Substitutions in a nanobody against an ABM domain-containing protein

The target is an ABM domain-containing protein from Bacteroidota: MSFLSTIRLHASVSIKPENWDKFQQMVSKVKNIVASEEPGNVLTHETYYHENSFDCLIVEAYANENAFLEHLKKIQPLMNQYTINWNVNRMELCGLLSAETVSILKESVKEGEFIFYDKIF

The starting nanobody, numbered sequentially along its chain: QVQLVESGGGLVQAGDSLRLSCAASGRTFSGYTVGWFRQALGKEREFVAVINWFLGTTYYTDSVKGRFTISRDNAKNTVYLQMNSLKPEDTAVYYCARDKRGIIWNVLDENNYEYWGQGTQVTVSS

All structures and outcomes here are predicted by a model, and none has been measured.

What happens with valine in place of the binder's Asn52, which grazes the target's Gln76 from CDR2, and aspartate in place of Ile103, a CDR3 residue without a steady partner? The pair is predicted to be very damaging. The model cannot place the binder reliably, so contacts offer no explanation.

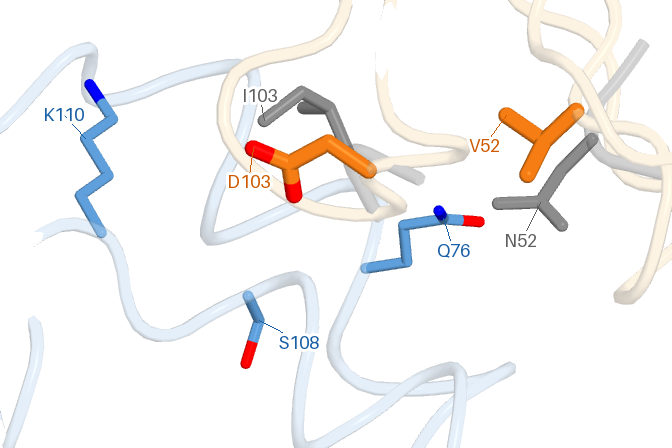
Asp103 and Val52 near the target's Gln76, Ser108 and Lys110, with old side chains gray, new ones orange and target residues blue. These views use one predicted model apiece and draw its polar contacts as dashes; a bond that most other predictions lack is treated as absent in the text.

Suppose valine in place of Asn52 comes instead with methionine in place of Asp99, which makes no steady target contact from CDR3? The modelled interface improves, and this design becomes the reference. Val52 still grazes the target's Gln76 and Met99 has no partner, but the binder's Tyr59 gains a hydrogen bond to Gln76 and its Arg101 a salt bridge to Glu107. The benefit may be indirect, and Asp103 now looks the likelier culprit in the previous trial.

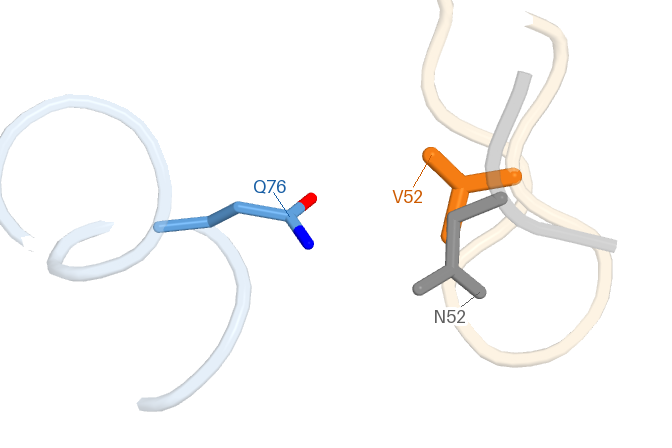
Valine in place of Asn52, beside the target's Gln76.

What about glutamate in place of Tyr59, which hydrogen-bonds to the target's Gln76 and lies against Pro77, and serine in place of Gly102, which skims the target from Ile104 to Lys110? This is expected to be a weaker binder. Glu59 keeps Pro77 and bonds to the target's Asn80 but gives up Gln76, possibly a poor trade.

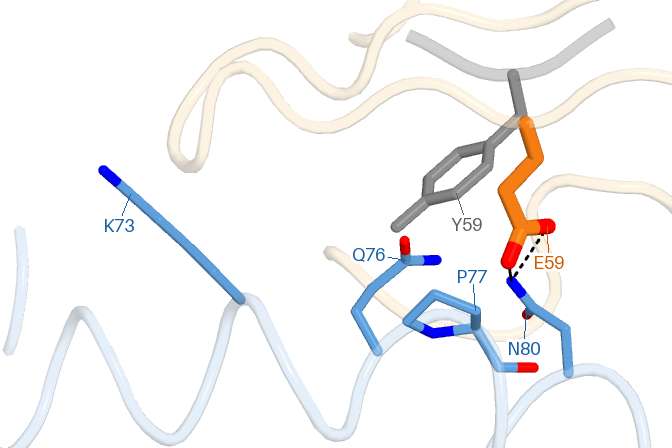
Glu59 with the target's Lys73, Gln76, Pro77 and Asn80.

How does the reference respond to isoleucine in place of Val52 and serine in place of Tyr59, both beside the target's Gln76? The modelled interface deteriorates. Ile52 meets Gln76 more fully, but little Ser59 only brushes the target's Asn80, and the binder's Thr57 and Val107 lose hydrogen bonds. Both trials at position 59 suggest that the tyrosine's reach matters.

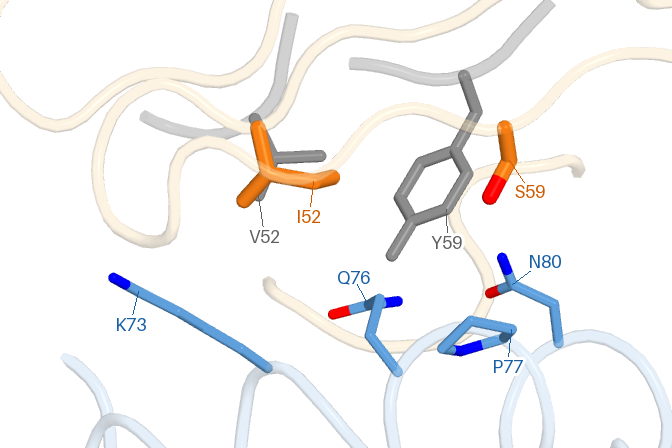
Ser59 and Ile52 with the target's Lys73, Gln76, Pro77 and Asn80.

What follows from glutamine in place of Arg101, the partner of the target's Glu107, and lysine in place of Asn106, which hydrogen-bonds to the target's backbone at Met79 and Tyr82? By the model, the design is far less likely to bind. Neutral Gln101 cannot form the salt bridge, and Lys106 makes a backbone hydrogen bond with the target's Asn80 instead. Either change could be responsible.

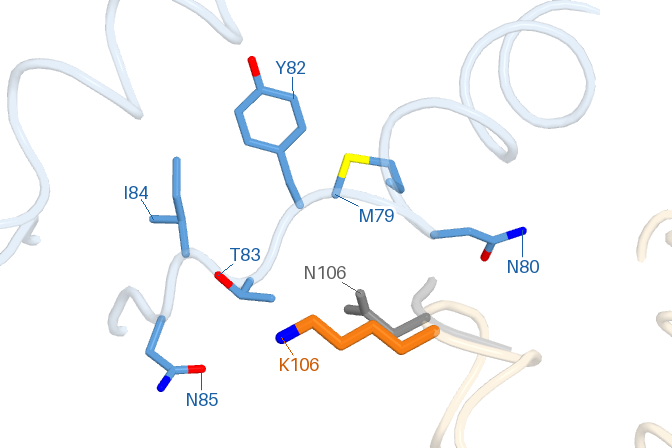
Lys106 beside the target's stretch from Met79 to Asn85.

What comes of aspartate in place of Leu55, which rests on the target's Leu72 and Lys73, and serine in place of Leu108, which rests on its Asn80? The substitutions are predicted to be damaging. Neither new residue holds a contact, probably because short polar side chains cannot supply leucine's nonpolar surface.

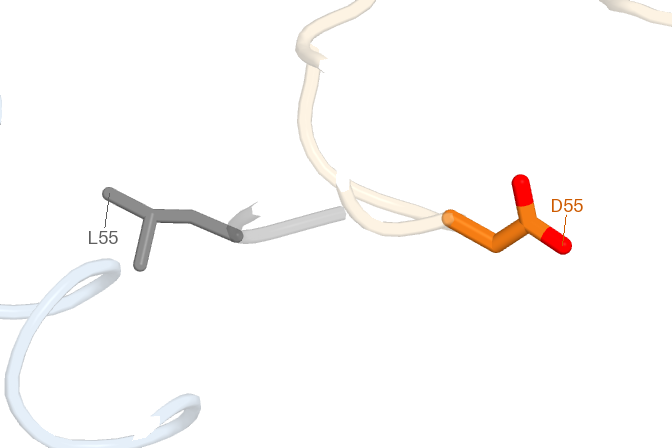
Aspartate in place of Leu55, with the old binder laid onto the new pose and no target residue close enough to draw.

How does the design fare with histidine in place of Arg101 and leucine in place of Asn106, which hold the target's Glu107 and its backbone respectively? A weaker binder is expected. His101 only grazes the target's Ser103 and Glu107, while Leu106 makes a backbone hydrogen bond with Asn80. Histidine is shorter and mostly uncharged, so the missing salt bridge is a plausible cause.

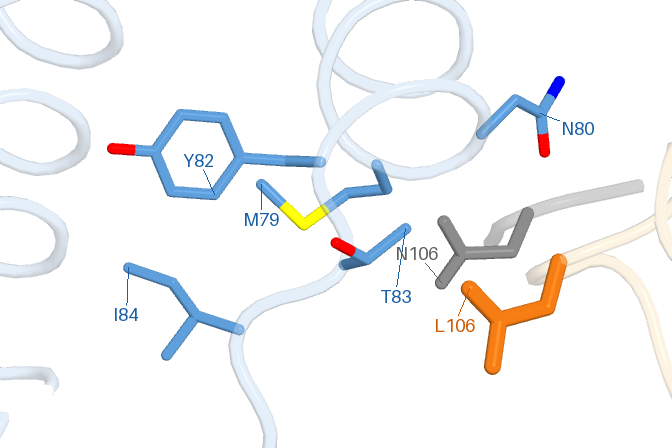
Leu106 with the target's Met79, Asn80, Tyr82, Thr83 and Ile84.

What about glycine in place of Phe54, whose ring covers the target's Leu69, Leu72, Thr101 and Ile104, and lysine in place of Arg101, salt-bridged to its Glu107? The modelled interface deteriorates. Gly54 vacates that largely hydrophobic patch, though the binder's Trp53 moves onto part of it. Lys101 touches Glu107 without a salt bridge, so positive charge alone may not suffice.

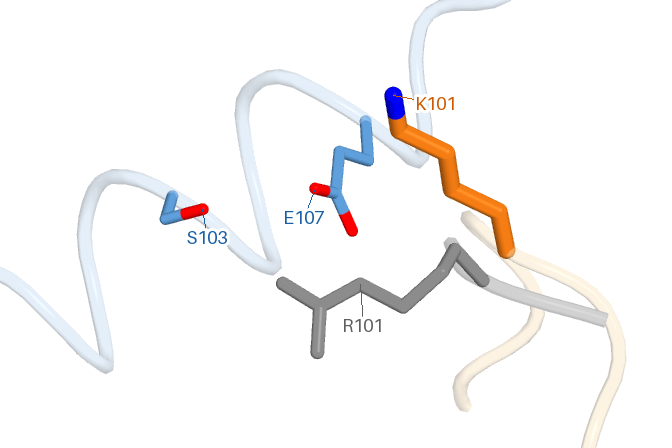
Lys101 with the target's Ser103 and Glu107.

What happens with phenylalanine in place of Trp53, which lies on the target's Glu100 and Ile104, and proline in place of Leu55, on its Leu72 and Lys73? The design is much less likely to bind, by the model, and finds no dependable placement. Proline restricts the backbone and may distort CDR2, though its effect is not isolated.

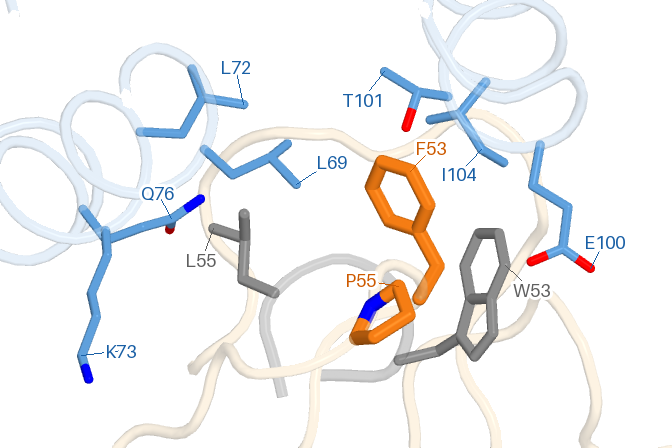
Phe53 and Pro55 near the target's Leu69, Leu72, Lys73, Glu100 and Ile104.

Suppose the binder has tyrosine in place of Thr57, which touches the target's Lys73 and bonds to Gln76, and tryptophan in place of Asn106, bonded to the target's backbone? The modelled interface deteriorates sharply. Trp106 keeps the backbone bonds and Tyr57 bonds to the target's Glu70, but the binder's Phe54 and Leu55 lose hydrophobic contacts, and positions 57 and 59 lose their bonds to Gln76. The added bulk may displace these neighbours.

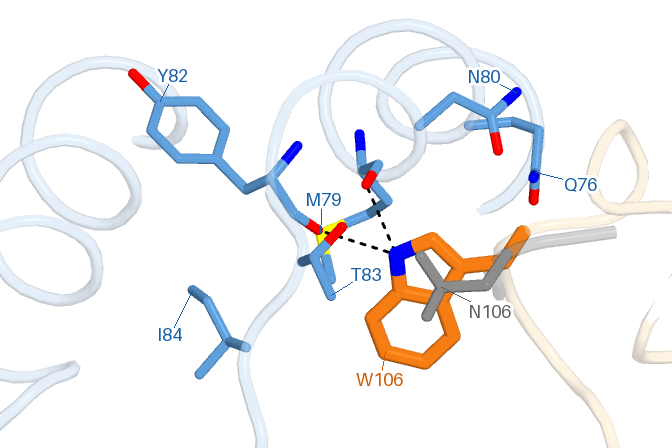
Trp106 with the target's Gln76, Met79, Asn80, Tyr82, Thr83 and Ile84.

What comes of leucines in place of both Trp53, on the target's Glu100 and Ile104, and Asn106, bonded to its backbone? The pair is predicted to be tolerated, and the reference stands. Leu53 has no steady contact, but the binder's Phe54 picks up Glu100, and Leu106 settles against the target's Thr83. Asn106's bonds thus seem dispensable, which points to His101 in the earlier trial with Leu106.

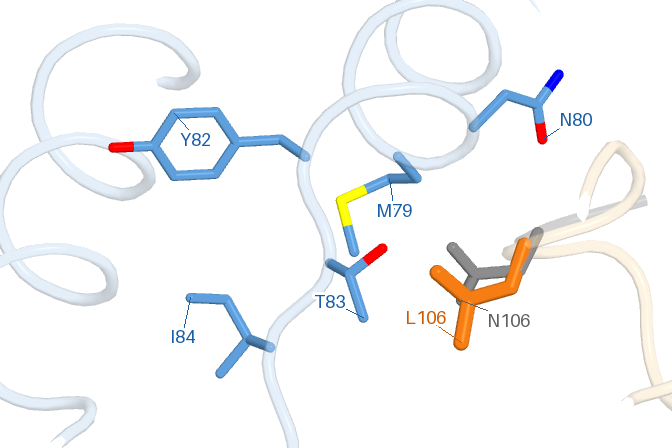
Leu106 beside the target's Met79, Asn80, Tyr82, Thr83 and Ile84.

And what of asparagines in place of both Val52, which grazes the target's Gln76, and Ile103, which has no steady partner? The modelled interface is about as good as before, so the reference stays. The binder shifts, Asn52 bonds to Gln76 as Tyr59 lets go, and Asn103 remains unengaged. Restoring Asn52 at no evident cost hints that Met99 drove the earlier gain.

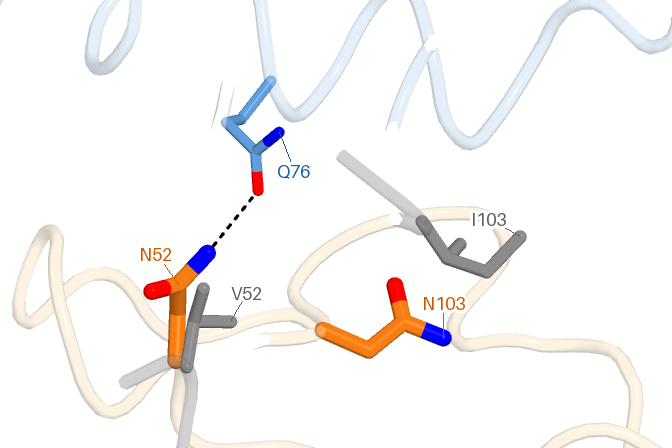
Asn52 and Asn103, shown with the target's Gln76.

What follows from methionine in place of Phe54, on the target's hydrophobic patch, and alanine in place of Thr57, at its Lys73 and Gln76? The result is expected to be a weaker binder. Met54 retains only Leu72, and Ala57 keeps Lys73 but has no hydroxyl to offer Gln76. Reduced coverage and lost hydrogen bonding may both contribute.

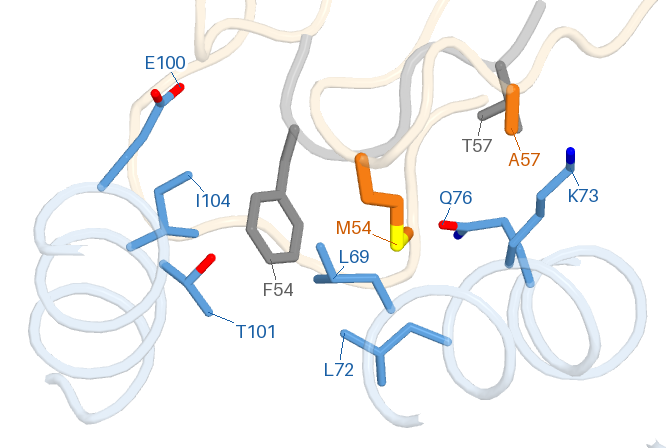
Met54 and Ala57 with the target's Leu69, Leu72, Lys73, Gln76, Thr101 and Ile104.

How does the design fare with tyrosine in place of Val52, at the edge of the target's Gln76, and aspartate in place of Gly56, which has no steady contact? The pair is predicted to be highly advantageous and is carried forward as the reference. Tyr52 lies against Gln76 and hydrogen-bonds to the target's Asn80, probably helped by its length and hydroxyl. The binder's Trp53 now covers the hydrophobic patch, and its Gly31 backbone bonds to the target's Glu100. Asp56 has no steady partner but could shape the loop, so the credit cannot be divided.

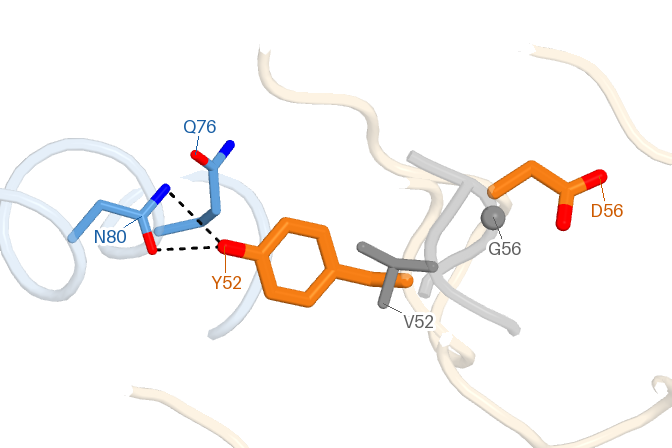
Tyr52 and Asp56, shown with the target's Gln76 and Asn80.

What happens with glycine in place of Tyr52, at the target's Gln76 and Asn80, and lysine in place of Leu55, now against its Leu69, Glu70 and Lys73? A far weaker binder is expected, and the model settles on no reliable complex. Losing the ring and putting a positive charge near Lys73 are both possible causes.

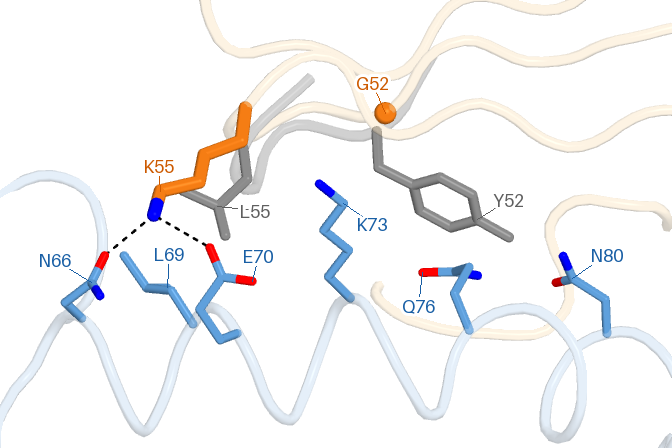
Lys55 and Gly52 near the target's Leu69, Glu70, Lys73, Gln76 and Asn80.

What about proline in place of Trp53, which covers the target's Leu69, Leu72, Thr101 and Ile104, and asparagine in place of Gly102, which skims its Ile104, Glu107 and Ser108? The substitutions are predicted to be severely damaging, leaving no trustworthy arrangement to inspect. Proline presumably cannot fill the patch, and position 102 may have little room for a side chain.

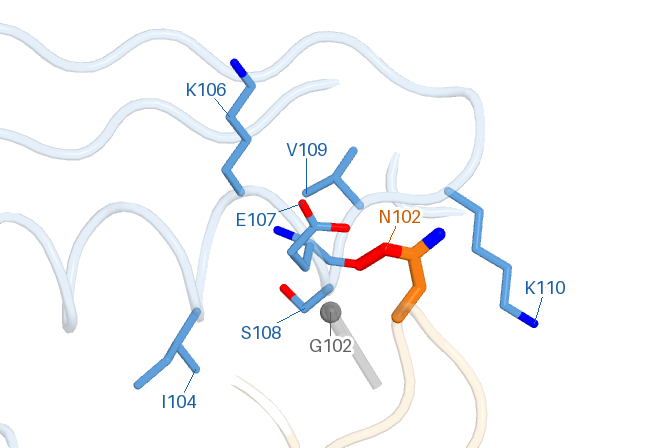
Asn102 near the target's Ile104 and its stretch from Lys106 to Lys110.

What comes of aspartate in place of Trp53, on that same patch, and isoleucine in place of Val107, which brushes the target's Asn80? By the model, binding becomes far less likely. Ile107 meets Asn80 more fully, but the binder shifts, its Phe54 takes over the patch, and Asp53 sits near the target's Glu100. Repulsion between these acids and the loss of the ring probably both hurt.

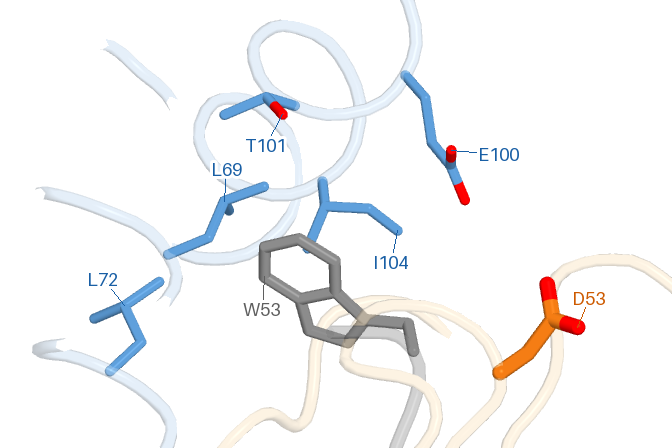
Asp53 with the target's Leu69, Leu72, Glu100, Thr101 and Ile104.

The best design overall carries Tyr52, Asp56 and Met99, and its confidently modelled interface is much improved over the start: QVQLVESGGGLVQAGDSLRLSCAASGRTFSGYTVGWFRQALGKEREFVAVIYWFLDTTYYTDSVKGRFTISRDNAKNTVYLQMNSLKPEDTAVYYCARMKRGIIWNVLDENNYEYWGQGTQVTVSS

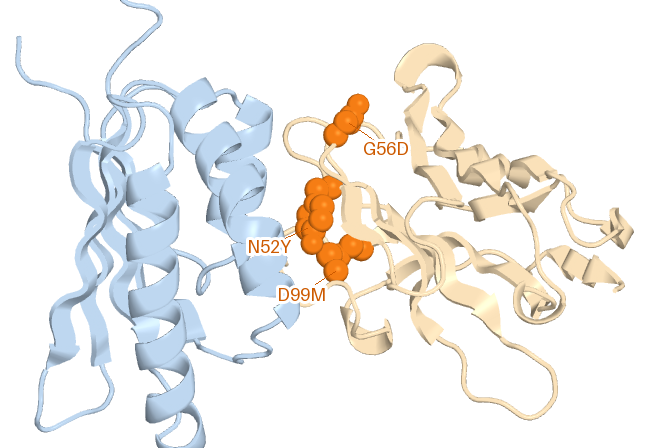
The final complex, with the target pale blue, the binder pale orange and side chains that differ from the start as orange spheres.

The predictions favor a binder whose CDR2 covers the target's helices with large nonpolar side chains: Trp53 over Leu69, Leu72, Thr101 and Ile104, with Phe54 and Leu55 alongside at Lys73. Leucine at 53 is tolerated only in a design where Phe54 starts out covering that patch. Around the target's Gln76 and Asn80, they favor tyrosines at binder positions 52 and 59 and a small threonine at 57.

In CDR3, they favor arginine at 101, which finally lies against the target's Ile104 and Glu107 and hydrogen-bonds to Ser103 and the Glu100 backbone. The binder's Trp105, never varied, spans the target's Leu72, Ile75, Gln76 and Met79, while position 106 accepts asparagine or leucine beside Thr83. Asp56 and Met99 are worth keeping, although neither has a steady target contact.

Since substitutions come in pairs, the cautions are inferences. The predictions disfavor proline or charge at binder positions 53 and 55, smaller residues at 54 or 59, glycine at 52, replacing Arg101 or Gly102, aspartate at 103, and large rings at 57 and 106 together.